# Designing a minibinder against D-aminoacyl-tRNA deacylase

The target is D-aminoacyl-tRNA deacylase from a Marinimicrobia bacterium.

Target sequence: MIAIIQRVTSCDVVIDKKPTSSINHGILVLLGIEKDDNLDDIKYISKKILKMRIFNDNQKNMNLSVQDVDGSIMIVSQFTLCANVKKGNRPSYIGAMPINEARNIYNSFVDYMTEQHSKIESGVFQADMEVKLVNDGPVTISIRSRH

Starting minibinder: HFFERVLRKVREIARTDDLEKMLEMLKKLLRELRERKAEAENYAEPKKIRELEHGLKAIVRAAKKAEETGDEELLKRLKKEFKALEKKLERIAR

Predicted structure:
Amino acid sequence: MIAIIQRVTSCDVVIDKKPTSSINHGILVLLGIEKDDNLDDIKYISKKILKMRIFNDNQKNMNLSVQDVDGSIMIVSQFTLCANVKKGNRPSYIGAMPINEARNIYNSFVDYMTEQHSKIESGVFQADMEVKLVNDGPVTISIRSRH
Amino acid sequence: HFFERVLRKVREIARTDDLEKMLEMLKKLLRELRERKAEAENYAEPKKIRELEHGLKAIVRAAKKAEETGDEELLKRLKKEFKALEKKLERIAR
């Protein structure tokens, strides 16, 4: 499982010109679901997101978690994180989980996060989304549950 | 109507005594609401769905805490949260 984490001052998801989901201060999670991802991958990535010290306090840069600052989390599915471009310039997505199974894993990930944190928002799986964000920093971090 | 069906599901969930089963039913309803936002035909429907999602997320967290602790005060709070959500749904479903 692959996650791209961006610290944001705001993030909005718009579908068909309609505002669908919005957060203020927090993080955007772009989630790539790989073949054979399961509950262990969900728990690993979720724990890293919740515990990662990427928010500043009065004394140290990047010393507080999203939970410490009561920040929001926006979860957006991004299967293109599973892209392989090692052979030629056309991305291969063979490593991505098939869409019906990936929908189930995505839903389980959002459910798990909703149980763990009060301020969870999400996009819509497989929708064409405009994701409007202001990266705060910038701060962008890549997390993998498998190597 | 979609919101009338949601109201019936919320009432069924509120009567569920098993917190684990209640949590499963709540999560399933939240998934349905997320899917409905993509199918919305007008601007008012996504706003109504977001309001319901906020209420349901609060209930999920209260039910999870009650399951973990067995605290009777959390069970009373959970019942109040359901009543508040049902009132909101009755207005939306009209």

All structures and binding effects described here come from computation, not from measurement.

## Charged side chains on binder helices 2 and 3

The binder mutation R31K was predicted to impair binding. On helix 2, R31 had rested against target N107 and formed a salt bridge with target D111. Lysine kept the charge, yet the mutant could not be placed reliably, suggesting that arginine's reach or broad guanidinium group mattered.

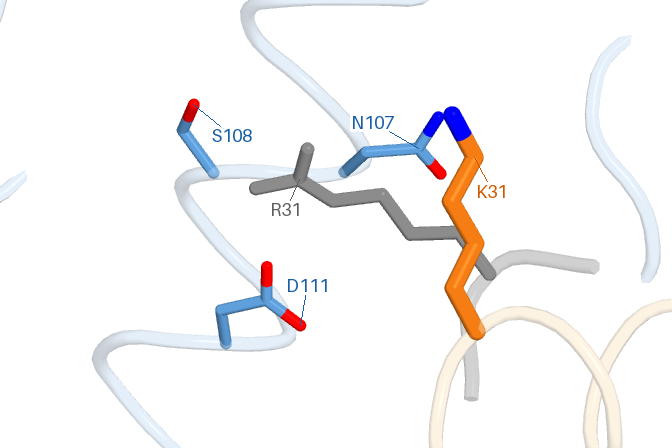
R31K near target N107, S108 and D111, with the old side chain gray, the new one orange and target residues blue. Each close-up shows one of several predicted models, with close polar atoms joined by dashes; the discussion ignores those that don't recur across predictions.

With R61Y, on helix 3, the binder was predicted to bind worse. R61 had hydrogen-bonded to the target backbone at E115 and Q116 and lain against H117 and S118. No dependable pose emerged, perhaps because tyrosine cannot donate several hydrogen bonds as arginine can.

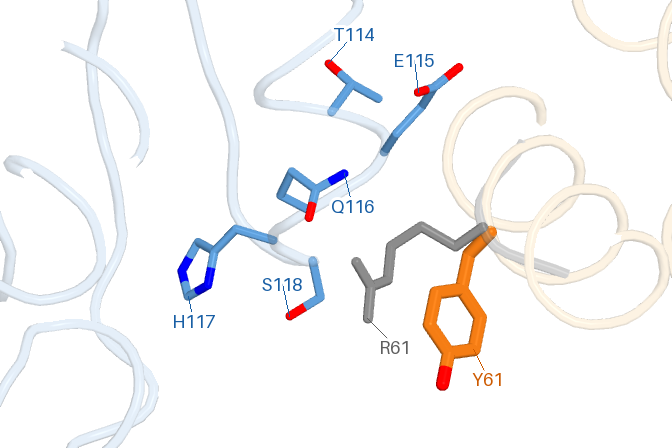
R61Y, laid onto the parent's pose, beside target E115, Q116, H117 and S118.

R50F was also predicted to weaken binding. This helix 3 arginine had hydrogen-bonded to the backbone of target P19, which a phenyl ring cannot do. The mutant's placement was uncertain, so that explanation remained tentative.

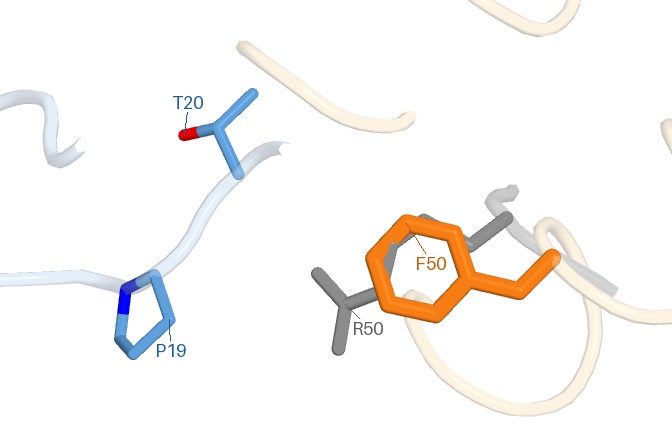
R50F beside target P19 and T20.

The K37Y mutant was predicted to bind worse than the parent. From helix 2, K37 had lain along target T20 and hydrogen-bonded to S21. Tyrosine gave no convincing pose; a rigid ring may be a poor substitute for that flexible, amine-tipped chain.

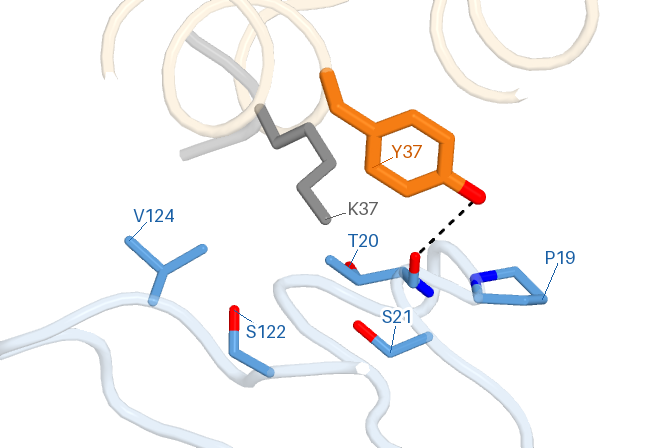
K37Y with target T20, S21 and V124.

## Facing target D111 and E115

Together, K27R, E35L and K64P were predicted to impair binding. Binder K27 had touched target D111 and paired with E115, binder E35 had paired with target R103, and binder K64 had leaned on target E115. Leucine removed a charge and proline may have disturbed helix 3, but with no reliable pose and several mutations, the cause was unresolved.

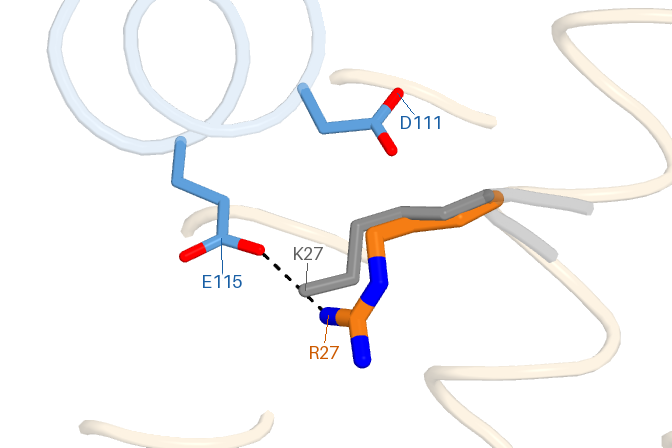
K27R beside target D111 and E115.

K27H was predicted to improve binding greatly. In place of lysine's salt bridge to target E115, the histidine on helix 2 hydrogen-bonded to both D111 and E115 and nestled against them. Its compact ring probably suited these acids, which lie one helical turn apart.

Binder V60 also settled onto target T114 and E115, while binder R34 traded its contact with target V110 for a hydrogen bond to S122. The hydrogen bonds from binder K37 and R50 disappeared, so neither seemed indispensable. This mutant became the parent.

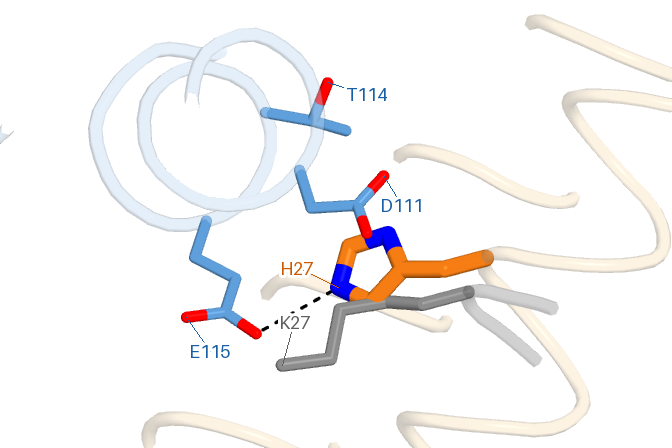
K27H with target D111, T114 and E115.

## Along the target strand around T20

The combination of A38G, Y43Q and P46V was predicted to bind better. At the end of binder helix 2, glycine only grazed the target, as alanine had. On helix 3, Y43 had rested on target K18, whereas Q43 hydrogen-bonded to the backbone of P19. V46 reached target T20, where proline had made no lasting contact.

Binder R34 left target S122 for N107 and V110, and the salt bridge from binder E35 to target R103 was restored. A closer fit along the strand may have helped, though no single mutation could be credited. All three were carried into the new parent.

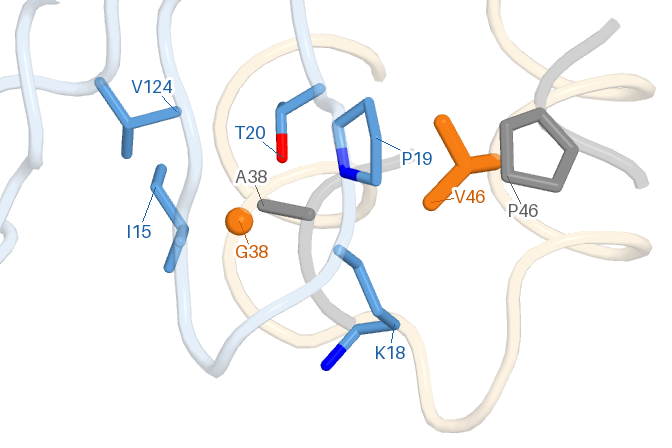
A38G and P46V near target I15, K18, P19, T20 and V124.

## Across the target helix, from R103 to E115

A mutant carrying L23T, H27R and E35M was predicted to bind worse. On binder helix 2, T23 merely brushed target E115, as leucine had. R27 formed a salt bridge with target E115 but lacked histidine's hydrogen bonds to both acids, and M35 lost the pairing with target R103. Binder K64 also lost its salt bridge to target E115. A positive charge at position 27 apparently did not offset these losses.

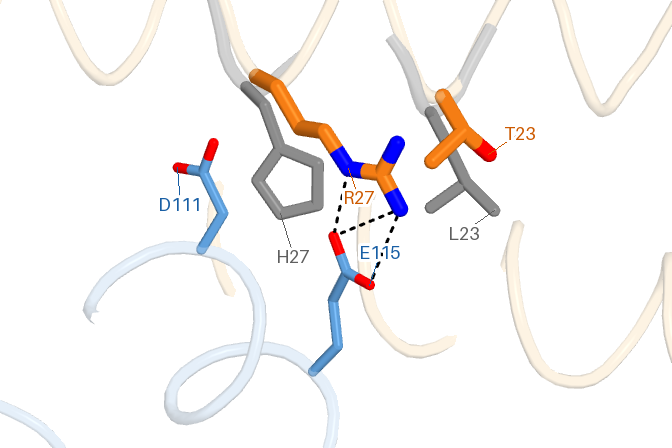
H27R and L23T beside target D111 and E115.

Predicted binding became much worse with L23K, H27Y and Q43M. Binder K23 gained a salt bridge to target E115, and Y27 still touched both acids but hydrogen-bonded only to E115. Binder M43 lay on target K18 and P19 without glutamine's backbone bond, and binder V60 lifted off the target helix. The lost interactions may have outweighed the new charge pair.

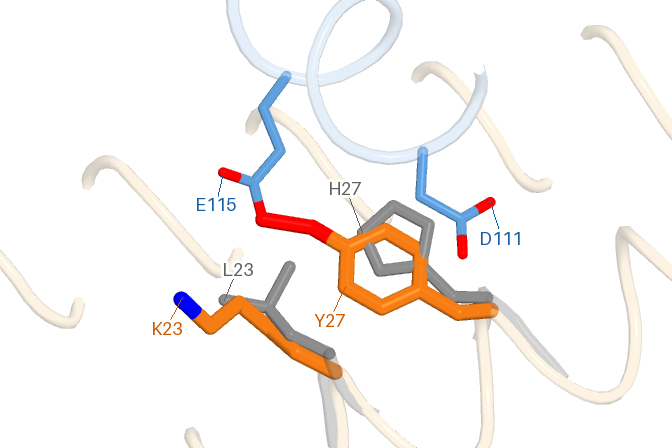
H27Y and L23K beside target D111 and E115.

R31Y, E35F and K57R together were predicted to impair binding severely. Binder Y31 still met target N107, but the aromatic replacements gave up the salt bridges to target D111 and R103, a plausible cause. On helix 3, R57 preserved lysine's contact with target T114, backbone bond to I120 and salt bridge to E121. Binder E53, however, now sat near the like-charged target E121.

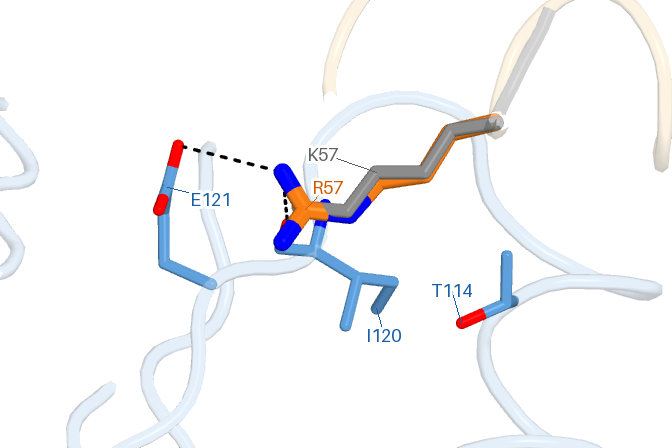
K57R with target T114, I120 and E121.

## The binder loop and the neighboring helices

The mutant with G38R, A40Q and N42S was predicted to bind far worse. Binder R38 pressed on target V124. In the loop, Q40 lost the backbone hydrogen bond that alanine had made to target K18, and S42 lost asparagine's faint touch there. Binder R34 and E35 also let go of target N107, V110 and R103, hinting that added bulk had shifted helix 2.

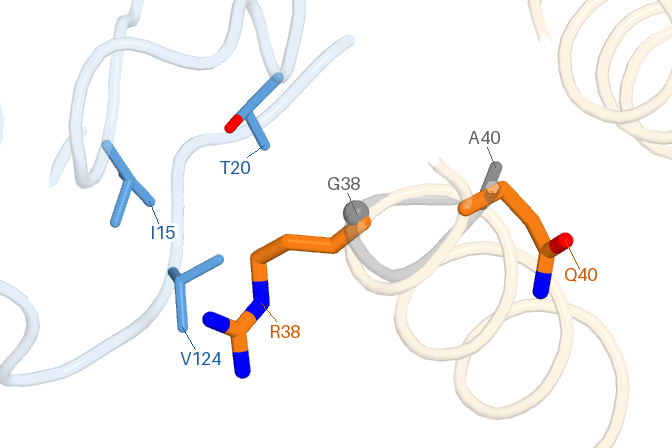
G38R and A40Q near target I15, T20 and V124, with the old binder laid onto the new pose.

Combining L30F, A40L and K57E was predicted to impair binding sharply. Binder L30 had made no stable target contact, while A40 had bonded to target K18 and K57 had paired with target E121. Reversing that charge could have caused repulsion, but the complex was too uncertain to confirm it or separate the mutations.

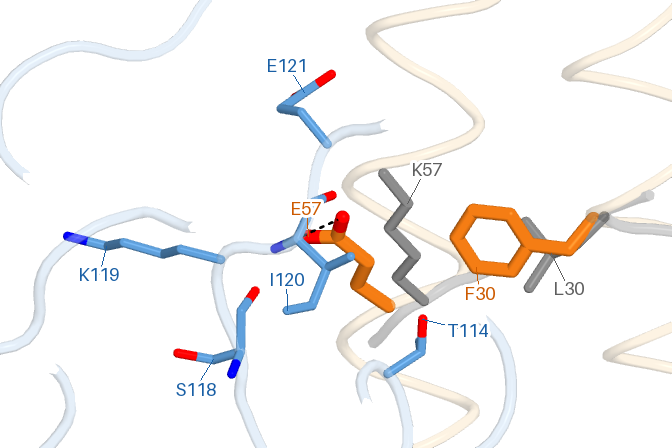
K57E and L30F, shown with target T114, I120 and E121.

With E35L, K37V and Q43R, the binder was predicted to bind much worse. L35 abandoned target R103, V37 kept touching target T20 without bonding to S21, and R43 rested on target P19 without the backbone bond. Binder R50 picked up contacts with target T20 and S21, apparently too little to replace the missing polar interactions.

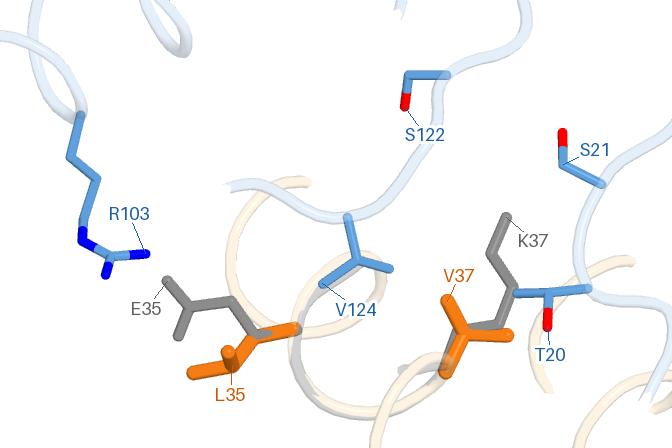
K37V and E35L with target T20, S21 and R103.

## From target E115 across to V124

L23H, R50G and K64P were jointly predicted to worsen binding. Binder H23 gained a hydrogen bond to target E115, and G50 gave up only glancing contacts with target T20 and S22. Binder P64 lost lysine's salt bridge to target E115, and binder V60 came away too. Glycine and proline both tend to destabilize helices, so helix 3 may have loosened.

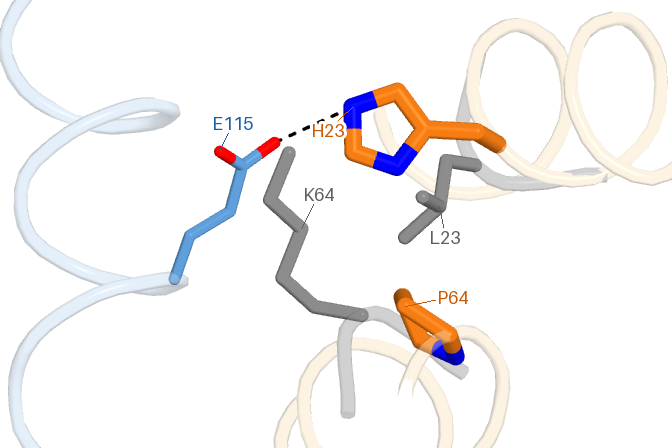
L23H and K64P beside target E115.

K37F alone was predicted to impair binding greatly. The ring still lay on target T20 but could not hydrogen-bond to S21, a bond the parent had regained. Binder R34 lost its bond to target N107, binder V60 left target T114, and binder E53 approached the like-charged target E121. The effect thus seemed to spread well beyond the mutated site.

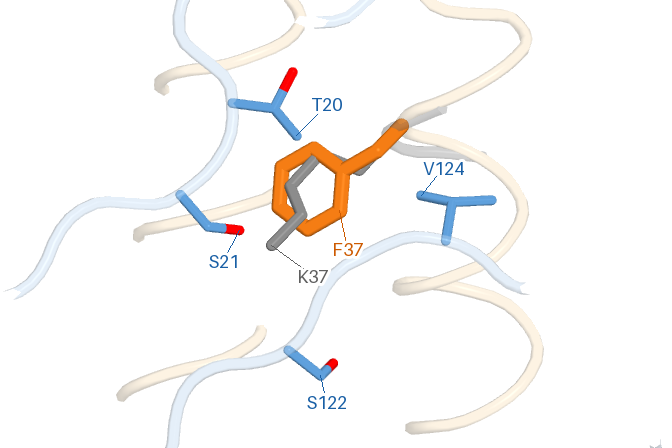
K37F with target T20, S21 and V124.

The G38V, N42W and R50H mutant was predicted to bind worse. Binder V38 packed against target I15 and V124, W42 found no lasting partner, and H50 bonded to the backbone of target T20. As in the mutant containing G38R, binder R34 lost target V110 and binder E35 lost target R103. The repeat suggested that a larger residue at 38 displaces helix 2, although neither mutation was tested alone.

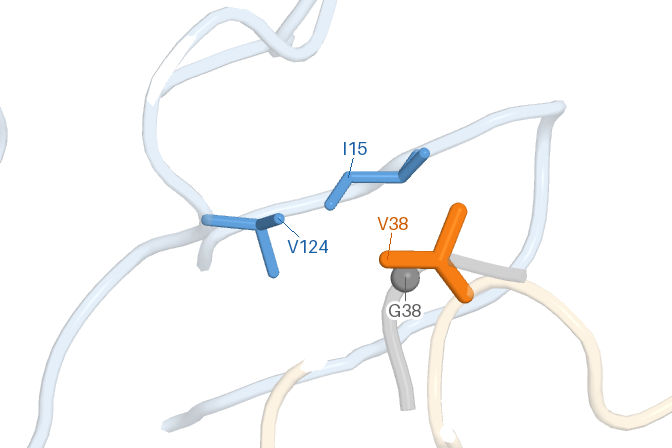
G38V beside target I15 and V124.

## The whole interface

The best design carried K27H, A38G, Y43Q and P46V. It had a confidently modelled interface and was predicted to bind far better than the starting minibinder.

Final minibinder: HFFERVLRKVREIARTDDLEKMLEMLHKLLRELRERKGEAENQAEVKKIRELEHGLKAIVRAAKKAEETGDEELLKRLKKEFKALEKKLERIAR

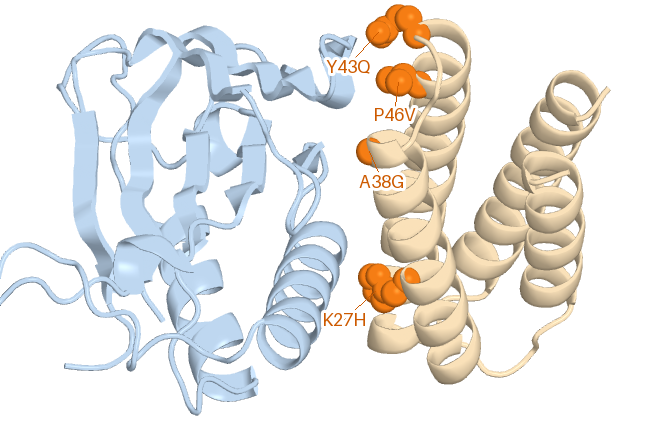
The final complex, with the target pale blue, the binder pale orange and side chains that differ from the start as orange spheres.

Along the target helix, the predictions favor histidine at binder position 27, bonding to target D111 and E115, and arginine at 31 for target D111. That was backed by single mutations at both positions. The best model also used binder R34 against target N107 and V110, binder E35 opposite target R103, and binder V60 and K64 around target E115. Nearby, it paired a positive side chain at 57 with target E121 and used binder R61 to reach the backbone of target S118.

Along the target strand, the predictions favor lysine at binder position 37 for target T20 and S21. With less certainty, because these positions changed in groups, they favor small residues at 38 and 40, glutamine at 43 for the backbone of target P19, and valine at 46 against target T20.

They argue against aromatic rings at 37, 50 or 61 and, more tentatively, against hydrophobic replacements for E35, a negative charge at 57 and proline at 64. New contacts did not improve predicted binding when they came at the expense of several established polar ones.